The target is a YgiT-type zinc finger domain protein from Corynebacterium durum.

Target sequence: MSDSSVIIVDLDVRGEREITRLADALKRWLHQQELTADIDTGRRVFTPNANCSTIAVCPRCSNKVSDWVDIANDTLTAWVEYRGEDGVSCPHCAHTSRVSEWAWRDGEPWALGELAITFHNPEHSITGSFLSRLQKQLDGHELKVIHSHL

Starting nanobody, numbered sequentially along the chain: QVQLVESGGGLVQAGGSLRLSCAASGFTGIYLSMGWYRQAPGKQRELVAAISGSGKTRYGDSVKGRFTISRGNAKNTVYLQMNSLSVEDTAVYYCARIEFTRRGPGIYIPYLYWGQGTQVTVSS

In silico complex, binder last:
């Protein structure tokens, strides 16, 4: 049995005040649910691993991109420096999509975010109904679920 | 163990040129940016030049047109060509690298790594 994690990224939260408020609400809600999880705040990149062998697929044109980390580099750098927006342009069709919108042929998705919740080796399945309840705690924000295992 | 090693610093006369090199080793994260900062006595450390993983460059305002950053093919070495040097360029020059480093399953966060620095002294 390998270790696993489920990372849930808030894609819509904006600003330090909102992040703090929602993180505090999450802590209280998790306590009420008798759940243990890590909460991350601040600009981060979420992915199970930087796997160079996986192929990204543009959400607009469906073309494959094997050098995605290289084409996304400016976006990732600007994001973590708080001077850019979440968007990567497809080299085939020029359409700009958020990192979380890109698909992956043999891997889990990436996401950029400022608030995330990680459940380590969850005892219970992270179900659609649980995600809906969690989403309500996050003001109905769009979420991205990333599965990671060792 | 990660390491940044600078070389090429020294004493040069005003109007002259100098080439700095920085070699990175042991890094296993996602490369974002690598380049040079400098700090003169009594001043804050400031950006000189940086080159991203995609090859885009940035320069500090005071060095534009005089300094050129370039990179080796393997993204582990950066070079700074410094031309038309003046006394105001005297500083300790630090190699710097930004990369996402793994902090847990599925979590990479940015870290800024520094070299030990190399002294550049421009004499009149």
């Amino acid at each position: 049995m390998s270790d696993s994690s489920v990372i849930i990224v808030d894609l819509d939260v904006r600003g330090e005040r909102e992040i703090t408020r929602l993180a505090d609400a999450l802590k209280r809600w998790l306590h009420q649910q008798e759940l243990t999880a890590d909460i991350d705040t601040g600009r981060r990149v979420f992915t199970p691993n930087a796997n160079c062998s996986t192929i990204a697929v543009c959400p607009r044109c469906s073309n494959k991109v094997s050098d995605w980390v290289d084409i996304a580099n400016d976006t990732l750098t600007a994001w973590v420096e708080y001077r850019g927006e979440d968007g990567v342009s497809c080299p085939h069709c020029a359409h700009t999509s958020r990192v979380s919108e890109w698909a992956w042929r043999d891997g889990e998705p990436w996401a950029l975010g400022e608030l995330a919740i990680t459940f380590h080796n969850p005892e219970h399945s992270i179900t659609g109904s649980f995600l809906s309840r969690l989403q309500k705690q996050l003001d109905g924000h769009e979420l991205k679920v990333i599965h990671s295992h060792l | 163990q990660v390491q940044l090693v600078e070389s090429g610093g020294g004493l040069v006369q005003a109007g002259g040129s100098l080439r700095l090199s920085c070699a990175a080793s042991g890094f296993t994260g996602i490369y974002l940016s690598m380049g040079w900062y400098r700090q003169a006595p009594g001043k804050q450390r400031e950006l000189v030049a940086a080159i991203s993983g995609s090859g885009k460059t940035r320069y500090g305002d005071s060095v534009k047109g005089r300094f050129t950053i370039s990179r080796g093919n393997a993204k582990n070495t950066v070079y700074l060509q410094m031309n038309s040097l003046s006394v105001e360029d005297t500083a300790v020059y630090y190699c710097a690298r930004i990369e996402f480093t793994r902090r847990g399953p599925g979590i990479y966060i940015p870290y800024l790594y520094w070299g030990q620095g190399t002294q550049v002294t421009v004499s009149s």

All structures and outcomes here are computed predictions, and none has been tested by experiment.

The first mutant carries Tyr108→His in the binder's CDR3. Tyr108 forms a backbone-to-backbone hydrogen bond with target Val45, lies against Thr47, Asn49 and Ala50, and hydrogen-bonds to the Ala50 backbone. The mutant is predicted to be a worse binder than the starting sequence, which remains the working design. It cannot be placed reliably on the target, so its contacts are unknown. Histidine may be too polar for this patch of small side chains.

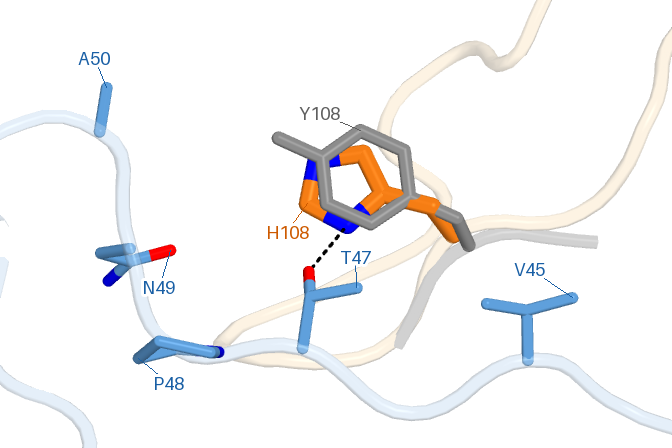
Tyr108→His is shown with the old side chain in gray, the new one in orange, and target Val45, Thr47, Asn49 and Ala50 in blue. In every panel, a dashed line is a polar contact in that particular model; the description keeps to bonds found in a majority of the models.

Arg58→Asp changes a CDR2 residue that forms a salt bridge with target Glu81 while sitting near the like charge of target Arg83. The predicted outcome, compared with the working design, is a loss. No dependable binding geometry emerges. A short acidic side chain would give up the salt bridge and could repel Glu81, apparently without enough compensation from Arg83.

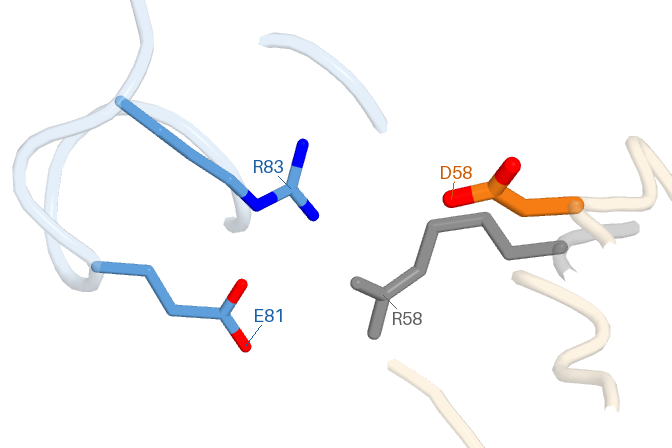
Arg58→Asp is shown with target Glu81 and Arg83.

Arg58→Lys puts a different positive side chain in place of the arginine beside target Glu81 and Arg83. This mutant shows a loss in computed affinity, and Arg58 stays. Its placement is also uncertain. Charge alone seems insufficient, so arginine's reach or its broad hydrogen-bonding group may matter.

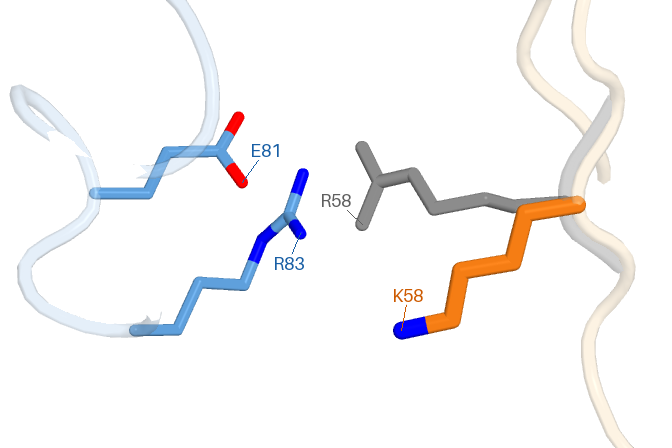
Arg58→Lys is laid onto the working design's pose beside target Glu81 and Arg83.

Gly106→Trp alters CDR3 where its backbone hydrogen-bonds to the backbone of target Thr47. The mutant is expected to bind less well than the working design. The prediction does not settle on a complex. Pairing backbones brings the chains close together, and there may be little room for a large indole ring.

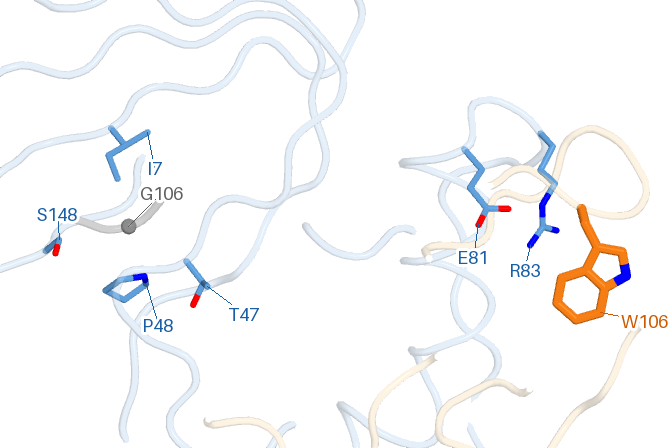
Gly106→Trp is laid onto the working design's pose, with target residues including Ile7, Thr47, Pro48 and Ser148.

Gly106→Asn places a smaller, polar side chain at the same backbone contact with target Thr47. Relative to the working design, the modelled result is a loss, so Gly106 is retained. The new contacts cannot be read with confidence. Since a modest side chain also fares poorly, the loop may need either the close approach or the backbone angles that glycine allows.

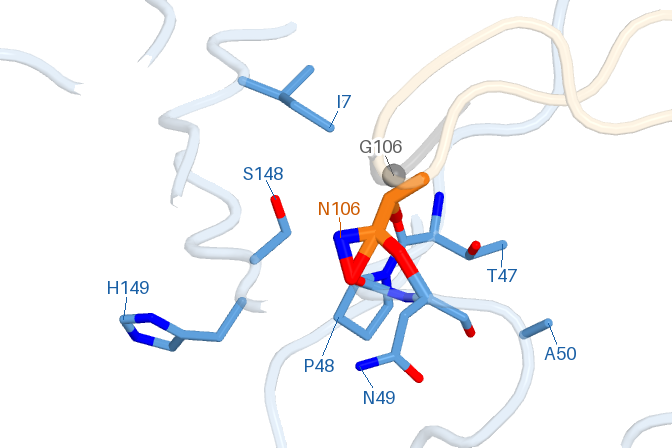
Gly106→Asn is shown with target Ile7, Thr47, Pro48, Asn49 and Ser148.

Pro105→Gln edits the neighboring CDR3 residue, whose ring rests against target His120. Predicted affinity falls below that of the working design. The mutant has no well-defined position on the target. Proline restricts its own backbone, and a flexible glutamine may loosen the loop just ahead of the Gly106 hydrogen bond.

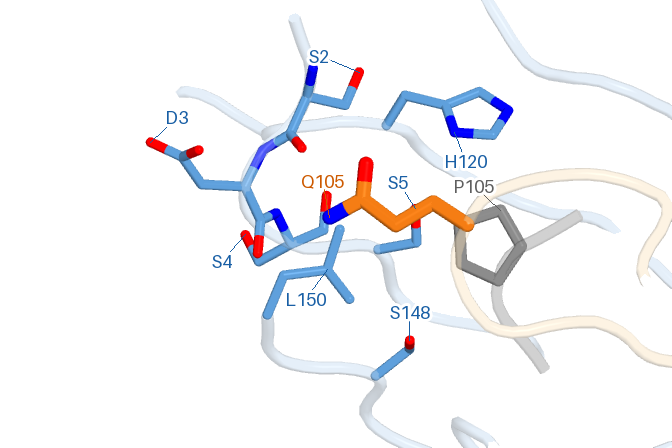
Pro105→Gln is shown with target Ser5, His120, Ser148 and Leu150.

Ser52→Ile replaces a CDR2 serine that hydrogen-bonds to target Asp74. The mutant is modelled as a poorer binder than the working design and is set aside. No trustworthy complex is obtained. Isoleucine has no hydroxyl to offer, and it would probably put hydrocarbon next to a carboxylate that prefers a polar partner.

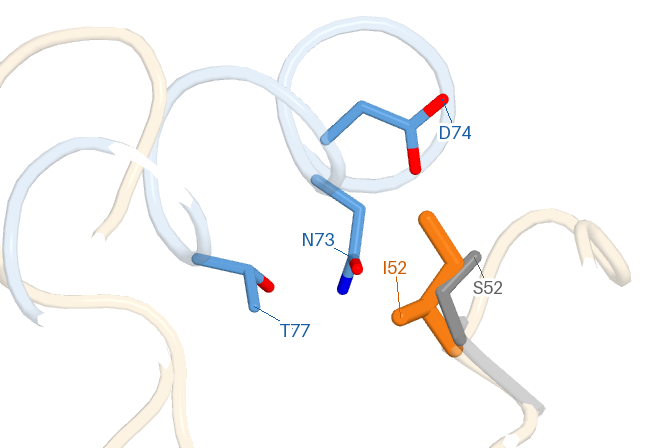
Ser52→Ile is laid onto the working design's pose beside target Asn73, Asp74 and Thr77.

Phe100→Leu changes a CDR3 residue whose ring lies against a hydrophobic patch made of target Val45, on a strand, and Leu76 and Val80, on a helix. The predicted binding outcome against the working design is a gain, and the edit is carried forward. Of those partners, Leu100 keeps only Val45. Elsewhere, binder Ile98 now meets target Glu81 and binder Pro105 meets target Leu150, while binder Tyr108 loses touch with target Asn49. The smaller side chain may let the whole loop settle more comfortably, even though it covers less of the patch itself.

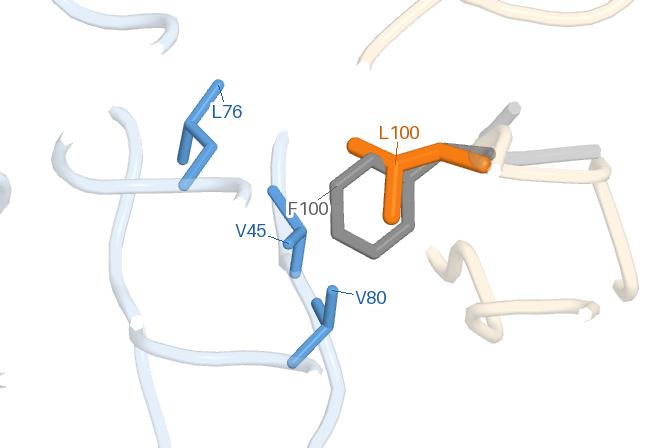
Phe100→Leu is shown with target Val45, Leu76 and Val80.

Pro110→Leu, made in the design that now carries Leu100, replaces a CDR3 proline that sits against target Val80. The mutant shows a large loss in predicted affinity. It adopts no reliable binding arrangement. Leucine is also hydrophobic, which suggests that proline's compact shape or backbone constraint is what counts here.

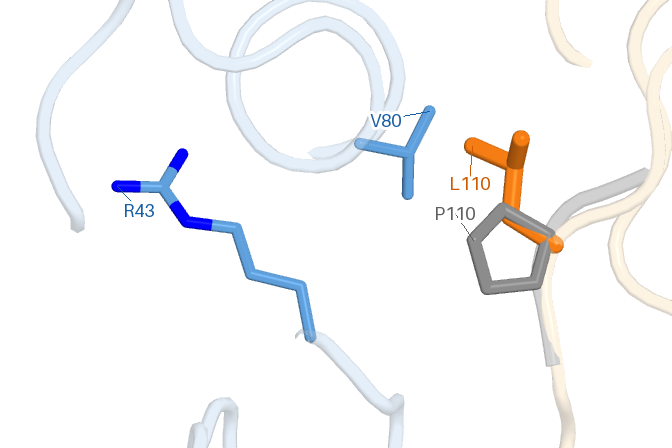
Pro110→Leu is laid onto the working design's pose beside target Arg43 and Val80.

Leu32→Phe edits CDR1. In the working design, Leu32 nestles against target Leu76, Thr77 and Val80, and its backbone hydrogen-bonds to Thr77. The mutant is predicted to be a far worse binder. Its interface is too uncertain to describe, but a rigid aromatic ring may be too bulky to sit against this helix without pushing the binder away.

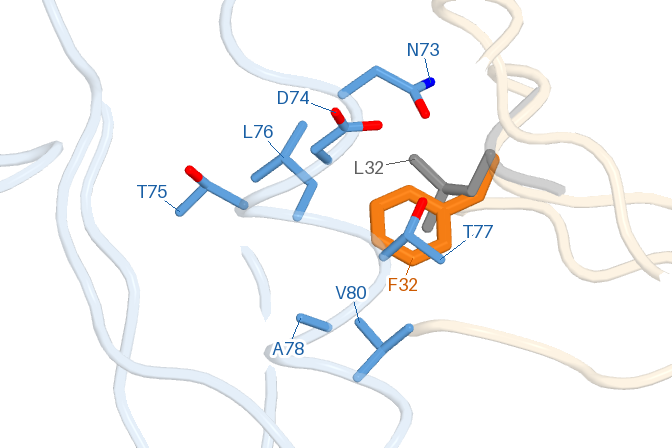
Leu32→Phe is laid onto the working design's pose, with target residues including Asn73, Leu76, Thr77 and Val80.

Pro105→Ile replaces the CDR3 proline that now leans on target Leu150. Compared with the working design, the computed outcome is a large loss. No convincing placement is found. With both polar glutamine and hydrophobic isoleucine unfavorable, the likelier role of Pro105 is to shape the loop.

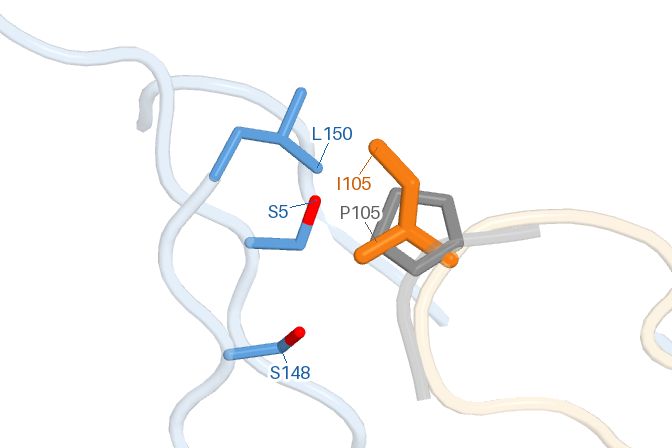
Pro105→Ile is laid onto the working design's pose beside target Ser5, Ser148 and Leu150.

Tyr108→Met changes the CDR3 tyrosine, which at this stage pairs its backbone with target Val45 and touches Thr47 and Ala50. Predicted affinity is essentially unchanged, and the working design keeps tyrosine. Met108 preserves the backbone hydrogen bond and lies against Val45 and Ala50, while binder Pro105 regains contact with target His120. An aromatic ring therefore seems dispensable if the side chain supplies enough nonpolar surface.

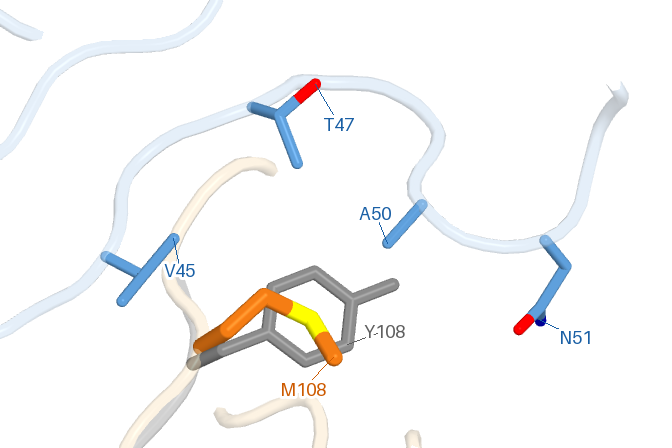
Tyr108→Met is shown with target Val45, Thr47, Ala50 and Asn51.

Gly106→Lys adds a long, charged side chain where the CDR3 backbone bonds to target Thr47. The mutant is expected to bind far less well than the working design. Its position on the target is unresolved. Aromatic, polar and charged replacements all do poorly, which points to a geometric need for glycine.

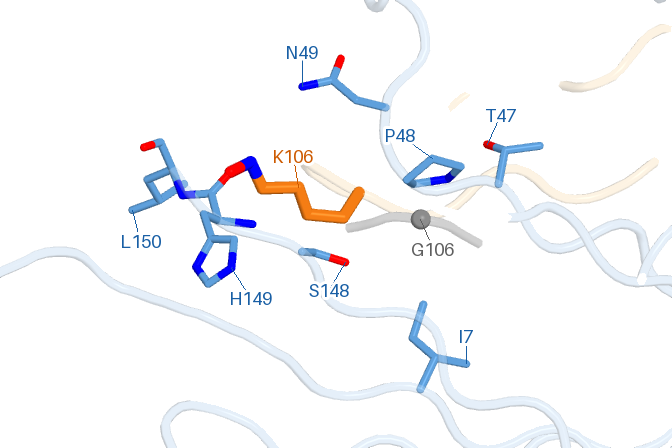
Gly106→Lys is shown with target Ile7, Thr47, Pro48, Ser148 and Leu150.

Pro110→Phe puts an aromatic ring at the CDR3 position that touches target Val80. The modelled result is a large loss relative to the working design, and Pro110 stays. There is no dependable structure from which to read new contacts. As with leucine, added bulk and a freer backbone are both plausible causes, and these mutants do not separate them.

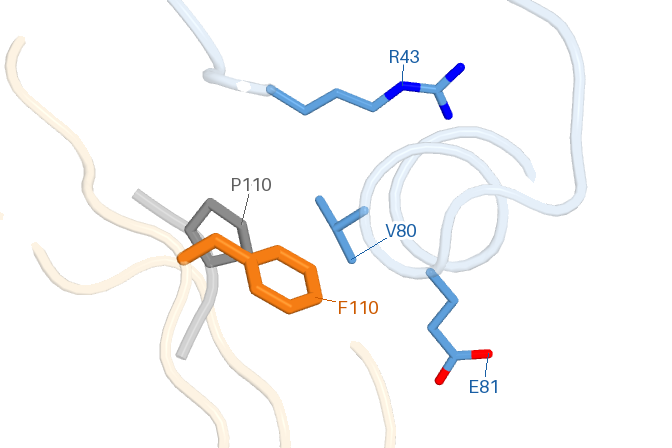
Pro110→Phe is laid onto the working design's pose beside target Arg43, Val80 and Glu81.

Leu112→Tyr changes a CDR3 residue that has no consistent contact with the target. The mutant shows a gain in predicted affinity, so Tyr112 joins Leu100 in the working design. The tyrosine only grazes target Glu81, while binder Leu32 loses contact with target Leu76 and binder Pro105 with target Leu150. A longer side chain ending in a hydroxyl may suit the acidic Glu81, although so faint a contact does not fully explain the gain.

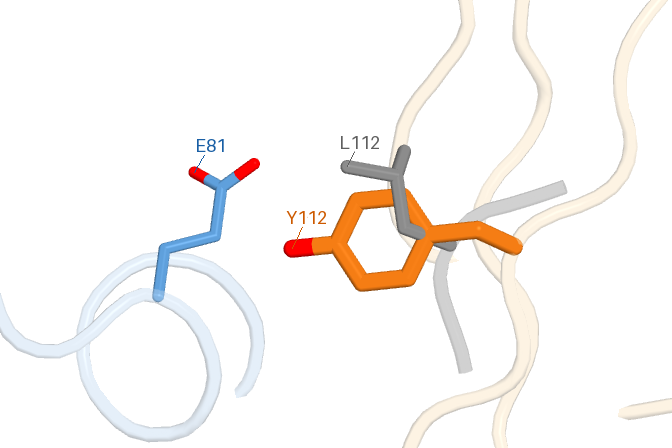
Leu112→Tyr is shown with target Glu81.

Tyr108→Phe removes the hydroxyl from a CDR3 residue that now lies against target Val45, Thr47 and Ala50 and bonds to the Val45 backbone. The mutant is predicted to bind about as well as the working design, and the edit is not kept. Phe108 makes the same contacts, suggesting that the hydroxyl adds little. Elsewhere, binder Arg103 loses a salt bridge with target Asp40 but also moves clear of the like charge of target Arg44, and these changes may offset each other.

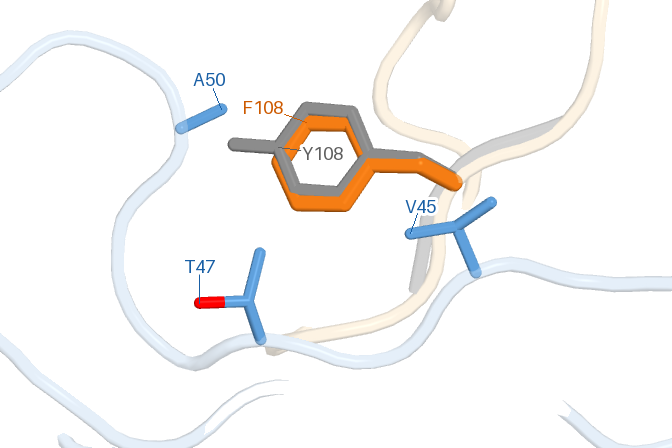
Tyr108→Phe is shown with target Val45, Thr47 and Ala50.

Ile98→His replaces a CDR3 residue that lightly brushes target Glu81. Against the working design, the computed outcome is a wash, and Ile98 stays. His98 rests against Glu81 and hydrogen-bonds to it, and binder Ile30 picks up target Trp110. However, binder Arg58 loses its packing with target Arg83, as does binder Ile107 with target Arg44. Those losses, or the cost of stripping water from the polar groups, may cancel the benefit of the new bond.

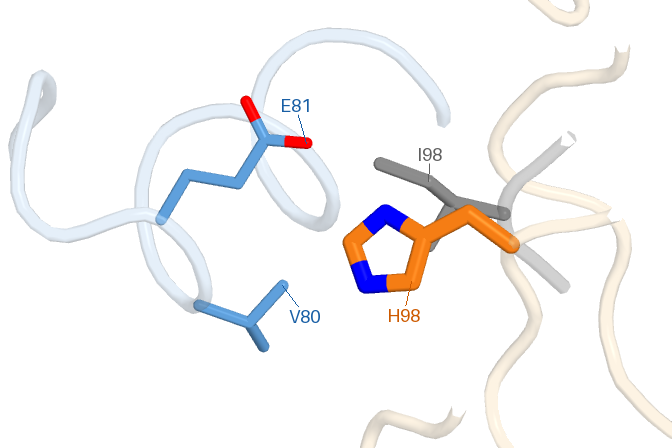
Ile98→His is shown with target Val80 and Glu81.

Ser52→Thr adds a methyl group to the CDR2 residue that hydrogen-bonds to target Asp74. Predicted affinity rises above that of the working design, and the edit is kept. Thr52 makes the same hydrogen bond, so the contacts do not account for the gain. Threonine's branch may hold the hydroxyl in a useful orientation, whereas isoleucine offers the branch without the hydroxyl.

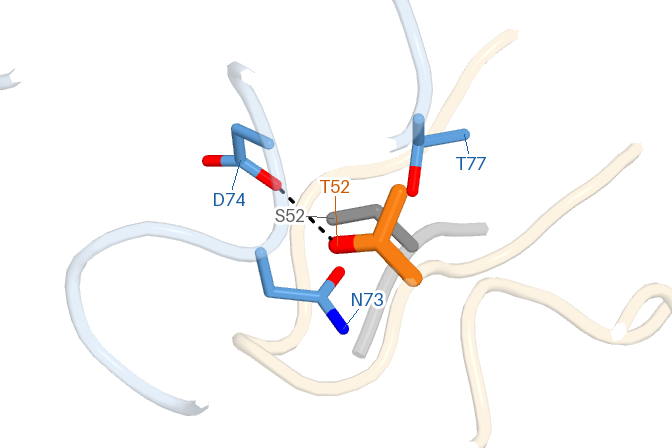
Ser52→Thr is shown with target Asn73, Asp74 and Thr77.

The best design overall combines Ser52→Thr, Phe100→Leu and Leu112→Tyr. It is predicted to bind far better than the starting nanobody, and its interface is modelled with confidence.

Final sequence: QVQLVESGGGLVQAGGSLRLSCAASGFTGIYLSMGWYRQAPGKQRELVAAITGSGKTRYGDSVKGRFTISRGNAKNTVYLQMNSLSVEDTAVYYCARIELTRRGPGIYIPYYYWGQGTQVTVSS

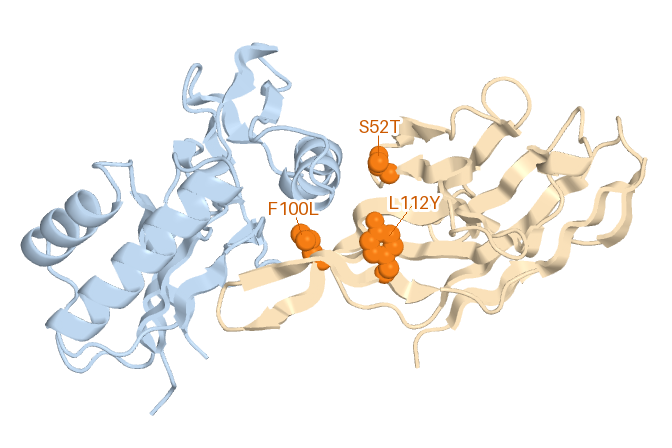
The final complex is shown with the target in pale blue, the binder in pale orange, and the side chains that differ from the start as orange spheres.

The predictions favor a binder that runs CDR3 along target residues Arg44 to Thr47. Binder Gly106 and Tyr108 pair their backbones with target Thr47 and Val45, while binder Ile107 covers target Arg44 and Phe46, and binder Ile109 also meets Arg44. This stretch does best with glycine at 106 and prolines at 105 and 110, where every replacement tried lowers predicted binding. Position 108 is more tolerant and accepts a sizeable, mostly nonpolar side chain: tyrosine, phenylalanine or methionine.

Along the target's helical surface from Asn73 to Glu81, the predictions favor medium-sized hydrophobic residues flanked by polar contacts. Leucine is preferred to phenylalanine at both binder position 32, against target Thr77, and position 100, against nearby target Val45. At one end, binder Thr52 and Ser54 offer hydroxyls to target Asp74, and the backbones of binder Tyr31 and Gly53 bond to target Asn73. At the other, binder Tyr112 hydrogen-bonds to target Glu81 in the final model. Arginine is the best residue tried at binder position 58, although it ends up against target Arg83 without its initial salt bridge, so its role is uncertain.

The predictions argue against histidine at binder position 108, a side chain without a hydroxyl at 52, lysine or aspartate at 58, and extra bulk at 32 or 100. They especially favor leaving Leu32, Pro105, Gly106 and Pro110 as they are.